The target was a (2Fe-2S) ferredoxin domain-containing protein from Nitrobacteraceae.

Target sequence: MPAPHPPRADRPYMTIMPPQSSPTIARPKRPPPVLICGKCLSRIDDGKKLKQALKAELKQRAVADGGKRAKLVTTGCLGICPKRAVVTASAATLGRGEYVLMEDRKDVADAMAALMPEEEA

Starting nanobody, numbered sequentially along the chain: QVQLVQSGGGLVQAGGSLRLSCAASVRDYIILGMGWYRQAPGKQRELVADITRKGRTRYADSGKGRFTISRDNAKNTVYLQMNRLKPEDTAVYYCHAEVFGDGVEDAWGQGTQVTVSS

Folding the sequences together gives this model.
Amino acid sequence: MPAPHPPRADRPYMTIMPPQSSPTIARPKRPPPVLICGKCLSRIDDGKKLKQALKAELKQRAVADGGKRAKLVTTGCLGICPKRAVVTASAATLGRGEYVLMEDRKDVADAMAALMPEEEA
Amino acid sequence: QVQLVQSGGGLVQAGGSLRLSCAASVRDYIILGMGWYRQAPGKQRELVADITRKGRTRYADSGKGRFTISRDNAKNTVYLQMNRLKPEDTAVYYCHAEVFGDGVEDAWGQGTQVTVSS
């Protein structure tokens, strides 16, 4: 029995092509995270309560949508660093080049409208 | 480019009142917080009052109950009403603004002298 067909030794991909392929892409089912600046949180009164209020709104949105909760991810500086506001962002706001600033937990409900807008008007 | 134009100030007798104003002239920038600082000779610059974009205020203890900060966002202007002035309030008063353009920057007015005589 002759050997199976060997790969063509003269083809260019015997020489591994340099990496200009697309990166490996992961596509989780969980919604993209909401980002919150940790330094901003540490500088405001009741930053812990603001963070908890935002987590609660993300949970409530997941229940309403029948899906998984977006993670709230604490980040370093997002490049804005106001003295008395917390900088947040989401996939929706970053797609528009926008950041949402909250001064205290009373702003969280309105911030959710921008961070995770409802589908279609 | 941010330019803060201060007005008000001057000499007043103890117990008197003064109103400081500061208008920000900006193009393509967002003004976040605004406020007032002061510096007396031989002392460090200290916060007097500040006010957030949504109107939330903060006051230093030295002026609490006597000073009122307000802002007019349509005019990008901050005000400091100073009542029942004391000689200890004598200082150069500086307007401050947090502005966002390419990043957050601090902008300062040139200062105005407030002198409270006994």

All structures and binding effects described here were predicted by computation, not measured.

The first round made the change L32V in the binder's CDR1, and it ranked worse than the starting design, which remained the baseline. Leucine had only grazed the target's loop residue P82 and strand residue L101. With valine, the binder could not be placed reliably, so any explanation was tentative, but a shorter side chain may have fallen out of reach of this nonpolar patch.

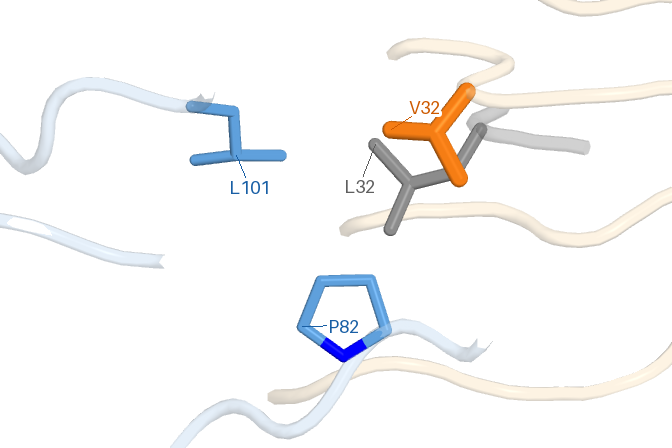
L32V is shown beside target P82 and L101, with the old side chain in gray, the new one in orange and target residues in blue. Here and below, any dashes link polar atoms that lie close in one sampled model; the text follows the consensus of the predictions, so the two can differ.

F100I, in CDR3, brought a predicted gain and became the baseline. Isoleucine lay against target I80, as phenylalanine had, and may have fitted that aliphatic neighbor better than a flat ring. Nearby, binder V104 picked up contact with target P82. Binder R56, meanwhile, lost its salt bridges to target E103 and D107 and came near the like-charged target R84, so the contacts did not fully explain the gain.

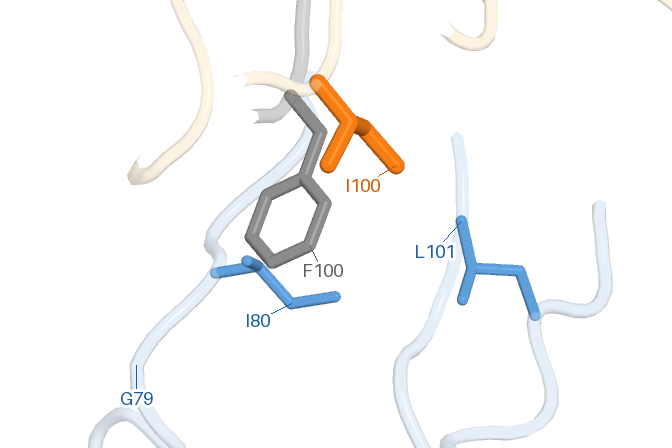
F100I is shown with target G79, I80 and L101.

The next round tried E98N in CDR3, and the predicted effect was strongly negative. Glutamate had rested against target P82 and K83 and hydrogen-bonded to the K83 backbone. Asparagine is shorter and uncharged, and perhaps held this loop less well, though there was no dependable model of the complex to inspect.

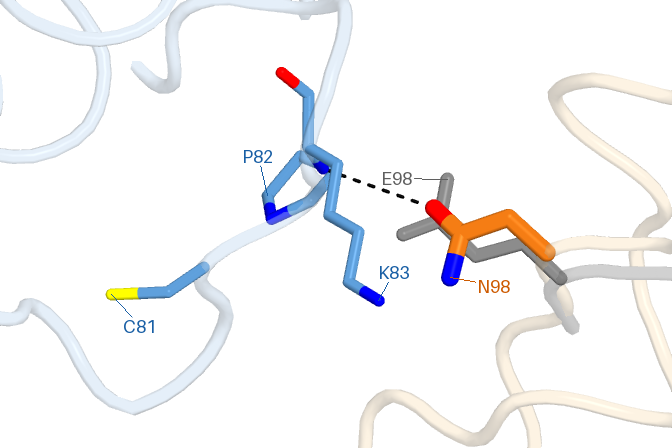
E98N is shown with target C81, P82 and K83.

R53K, in CDR2, left the ranking about where it was and was not adopted. Both residues hydrogen-bonded to target E103 through their backbone, which probably explained why exchanging one positive side chain for another mattered little.

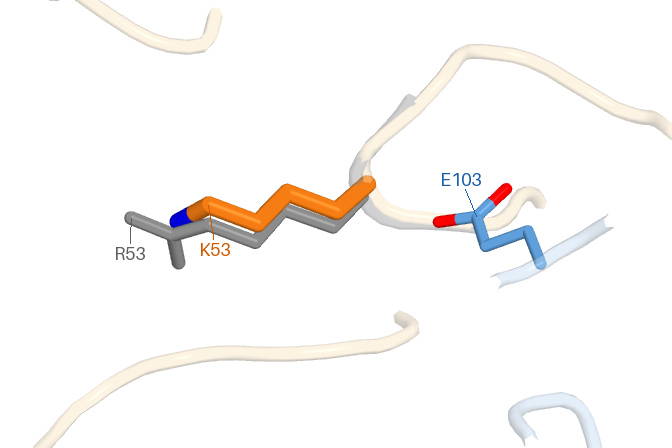
R53K is shown beside target E103.

With L32Y in CDR1, the modelled interface deteriorated. The baseline's leucine sat against target P82 and L101. Tyrosine kept L101, reached target A85 and hydrogen-bonded to target E103, but it gave up P82, and binder R53 lost its backbone bond to E103. The new polar contact apparently did not repay what the larger ring displaced.

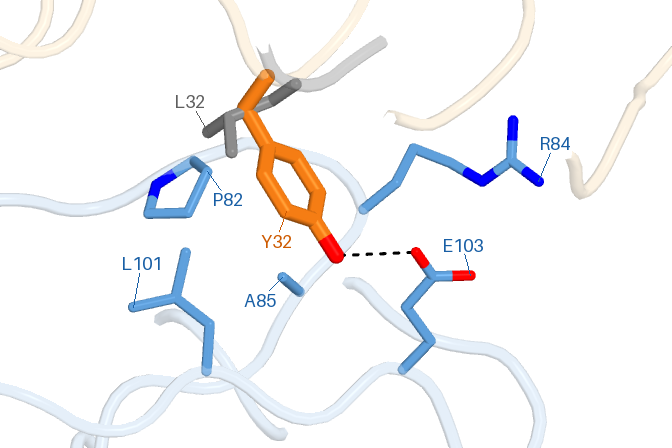
L32Y is shown among target P82, R84, A85, L101 and E103.

G33L, at the neighboring CDR1 position, was predicted to stabilize the complex and joined F100I in the baseline. Glycine had made no consistent contact, whereas leucine settled against target K83 and R84. Lysine and arginine carry their charges on long hydrocarbon stems, and covering those stems was a plausible source of the gain. Binder R56 also formed a backbone hydrogen bond to target R84, no longer held its charge close to that residue, and recovered its salt bridge with target E103.

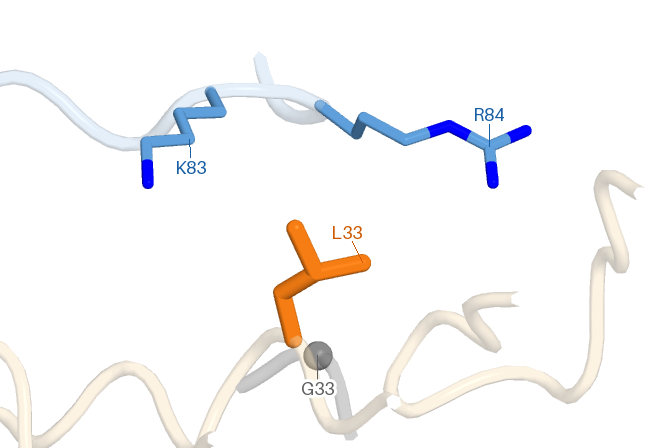
G33L is shown with target K83 and R84.

E98N was then tried on this new baseline and gave a predicted loss. This time the complex could be modelled: asparagine kept both the contact with target K83 and the hydrogen bond to its backbone, but no longer touched target P82. A salt bridge gained between binder R56 and target D107 did not compensate. Glutamate's longer reach, and possibly its charge beside a basic loop, seemed to matter beyond the hydrogen bond alone.

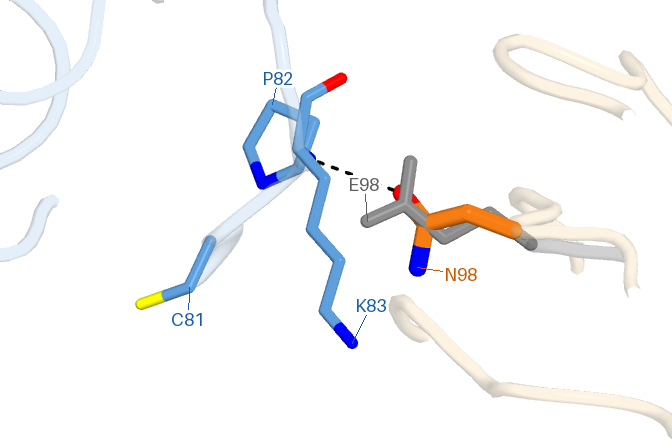
E98N is shown beside target C81, P82 and K83.

The CDR2 change R56G had an essentially neutral predicted effect, and the baseline stood. Removing the side chain erased its packing and salt bridges with target E103 and D104, leaving only the backbone hydrogen bond to target R84. Salt bridges on a protein surface often barely repay the cost of pulling their charges from water, which may have been the case here.

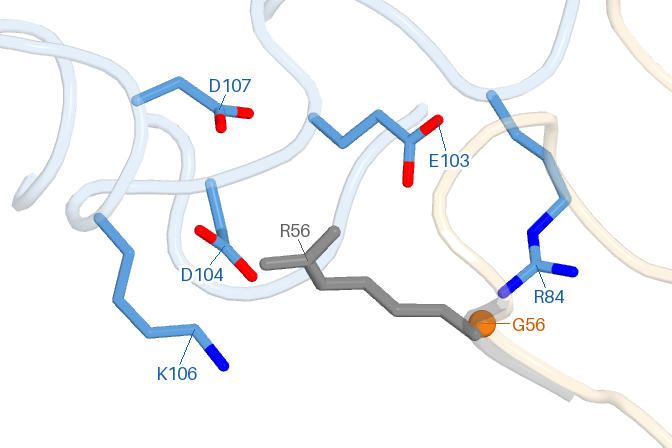
R56G is shown with target R84, E103, D104, K106 and D107.

E98W, in CDR3, ranked far worse and yielded no trustworthy binding geometry. Glutamate had fitted against target P82 and K83 while bonding to the latter's backbone. Tryptophan's side chain cannot accept such a hydrogen bond, and its bulk may also have crowded the loop.

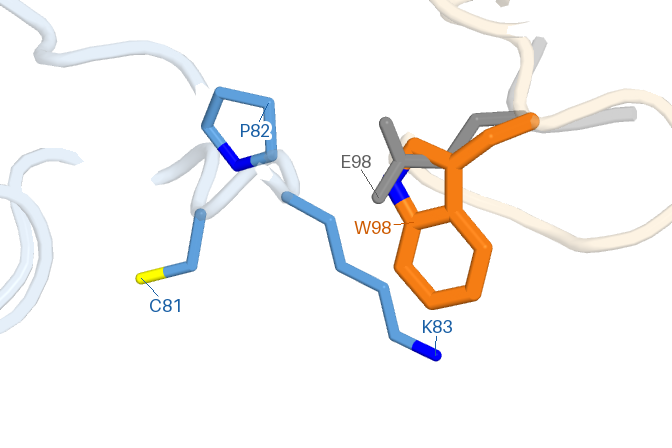
E98W is shown with target C81, P82 and K83.

Another round in CDR2, R56S, produced neither a clear predicted gain nor a loss, and arginine was retained. Serine gave up the salt bridges to target E103 and D104, preserved the backbone bond to target R84, and added a side-chain hydrogen bond to that residue. Together with the glycine result, this suggested that the side chain at binder position 56 was largely dispensable.

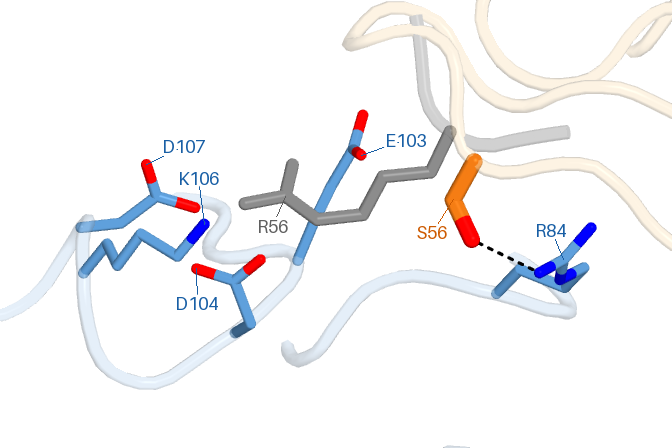
R56S is shown among target R84, E103, D104, K106 and D107.

L33Y, in CDR1, caused a large predicted loss. Leucine had covered both target K83 and R84, while tyrosine touched only R84. The disturbance spread, as binder L32 came away from target L101 and binder R56 lost its backbone bond to target R84. A rigid aromatic ring was probably too large for the space that leucine filled.

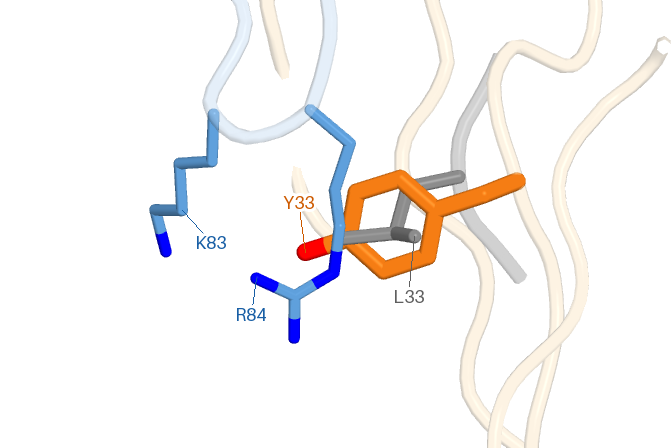
L33Y is shown beside target K83 and R84.

T52H, in CDR2, was predicted to destabilize the complex severely. Threonine had nestled against target R84 and E103 and hydrogen-bonded to E103. With histidine, the binder's position became uncertain. A likely reading was that this spot had room for a small hydroxyl-bearing residue but not for a ring.

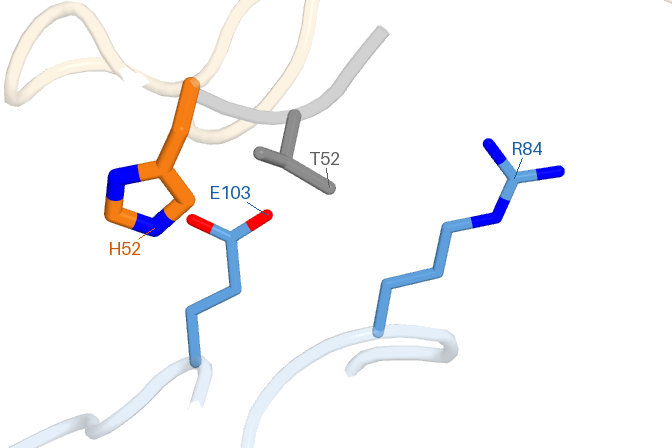
T52H is shown with target R84 and E103.

After E98F in CDR3, the modelled interface deteriorated sharply, and no reliable arrangement of the two proteins emerged. Phenylalanine could in principle have lain against target P82, as glutamate did, but it had no polar group to offer the backbone of target K83. As with tryptophan, hydrophobic bulk appeared to be no substitute for a flexible acidic side chain.

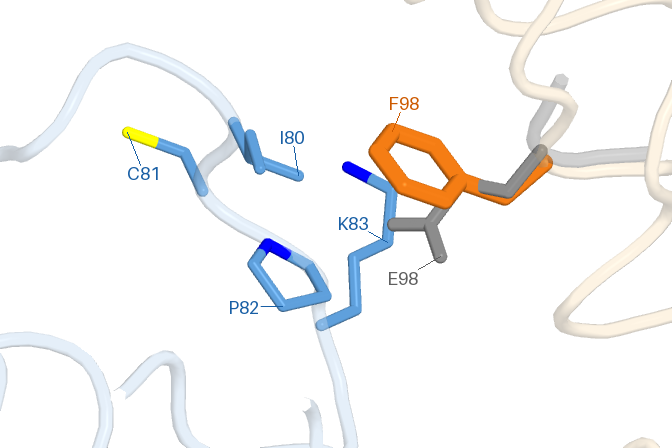
E98F is shown with target I80, C81, P82 and K83.

The predicted effect of L33Q, in CDR1, was negative. Glutamine stayed against target R84 but lost target K83. In the binder's CDR2, K54 stopped packing against target D107, and R56 lost both its packing against target E103 and its backbone bond to R84. Since glutamine is close to leucine in size, the result suggested that leucine's branched, nonpolar shape mattered as well as its volume.

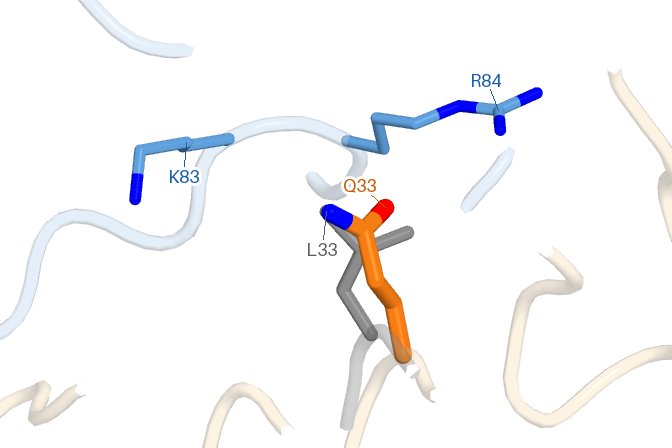
L33Q is shown with target K83 and R84.

L32K, also in CDR1, ranked far worse than the baseline. Leucine had lain against target P82 and L101, and the lysine variant could not be positioned with confidence. A positive charge was presumably unwelcome on that nonpolar patch, particularly with target K83 and R84 close by.

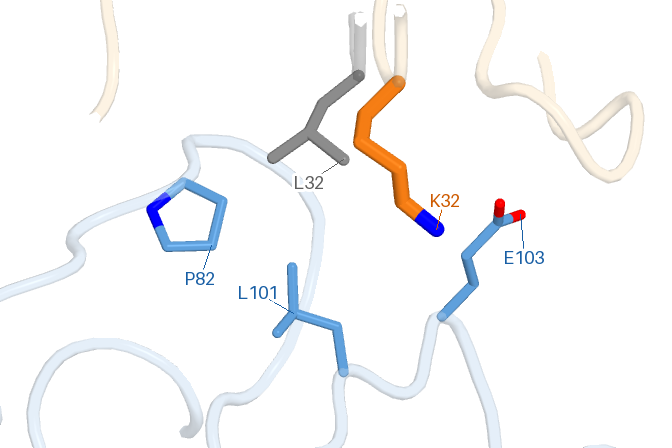
L32K is shown beside target P82, L101 and E103.

With V104L in CDR3, the modelled interface improved, and the change was carried forward. In the preceding baseline, valine had touched only target I80, whereas leucine extended along target I80, C81 and P82. Binder I100 also regained its contact with I80, which had lapsed in that baseline's model. The extra carbon seemed to let CDR3 cover this hydrophobic stretch more completely.

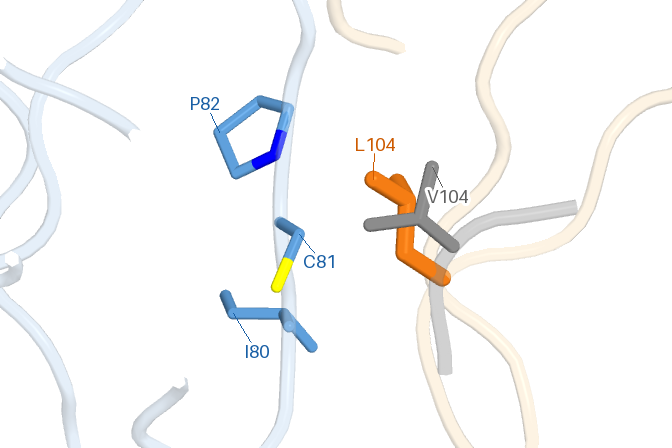
V104L is shown with target I80, C81 and P82.

R53K was repeated on the updated baseline and ranked about the same, so arginine stayed. The backbone hydrogen bond from this CDR2 position to target E103 again survived, consistent with a contact that did not depend on which basic side chain was present.

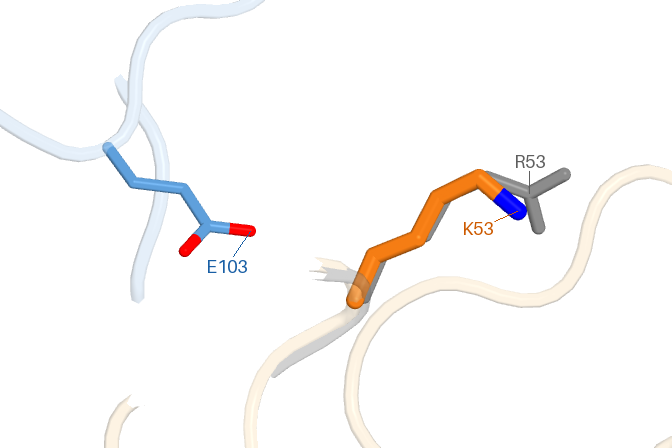
R53K is shown with target E103.

L32H, in CDR1, led to a large predicted loss. Histidine left leucine's partners, target P82 and L101, to lie against target A85 and E103 and hydrogen-bond to the backbone of target R84. Elsewhere, binder R53 lost its backbone bond to target E103, binder E98 parted from target P82, and binder L104 from target C81. As with tyrosine, new polar contacts seemed a poor trade for the nonpolar fit.

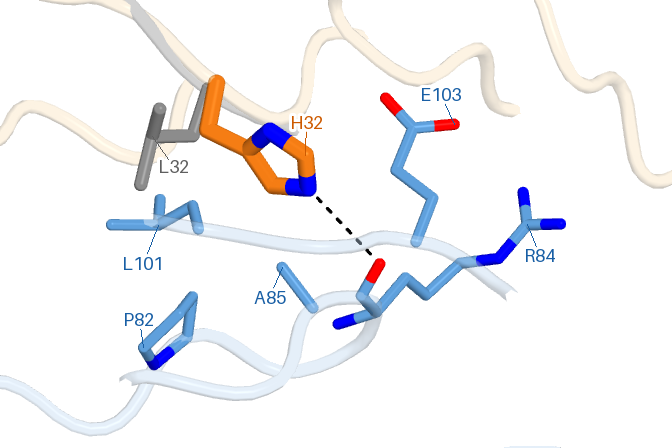
L32H is shown among target P82, R84, A85, L101 and E103.

The best design overall carried G33L, F100I and V104L. It ranked far better than the starting nanobody, and its interface was predicted with confidence.

Final sequence: QVQLVQSGGGLVQAGGSLRLSCAASVRDYIILLMGWYRQAPGKQRELVADITRKGRTRYADSGKGRFTISRDNAKNTVYLQMNRLKPEDTAVYYCHAEVIGDGLEDAWGQGTQVTVSS

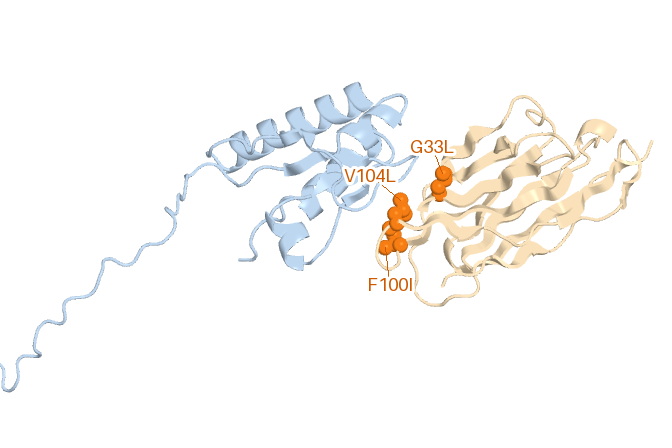
The whole final complex is shown with the target in pale blue, the binder in pale orange and the side chains that differ from the start as orange spheres.

Taken together, the predictions favored medium-sized aliphatic side chains around the target loop running from I80 to R84. In CDR3, binder I100 met target I80, and binder L104 covered target I80 through P82. In CDR1, binder L32 bridged target P82 and L101, while binder L33 lay against target K83 and R84. Fit appeared to count for more than sheer size: valine, tyrosine, histidine and lysine all ranked below leucine at position 32, as did glycine, glutamine and tyrosine at position 33.

Among the polar positions, the predictions favored keeping binder E98, a long acidic side chain that reached both target P82 and the K83 backbone, and binder T52, a small hydroxyl-bearing one that bonded to target E103. Salt bridges from binder D50 to target R84 and from binder K54 to target D107 were present in the final model, although no round tested them. Binder positions 53 and 56, which hydrogen-bonded through their backbones, tolerated the substitutions tried. The changes to avoid, by these predictions, were shortening E98 to a neutral amide, putting polar or charged groups in place of the CDR1 leucines at 32 and 33, and introducing rings at binder positions 32, 33, 52 or 98.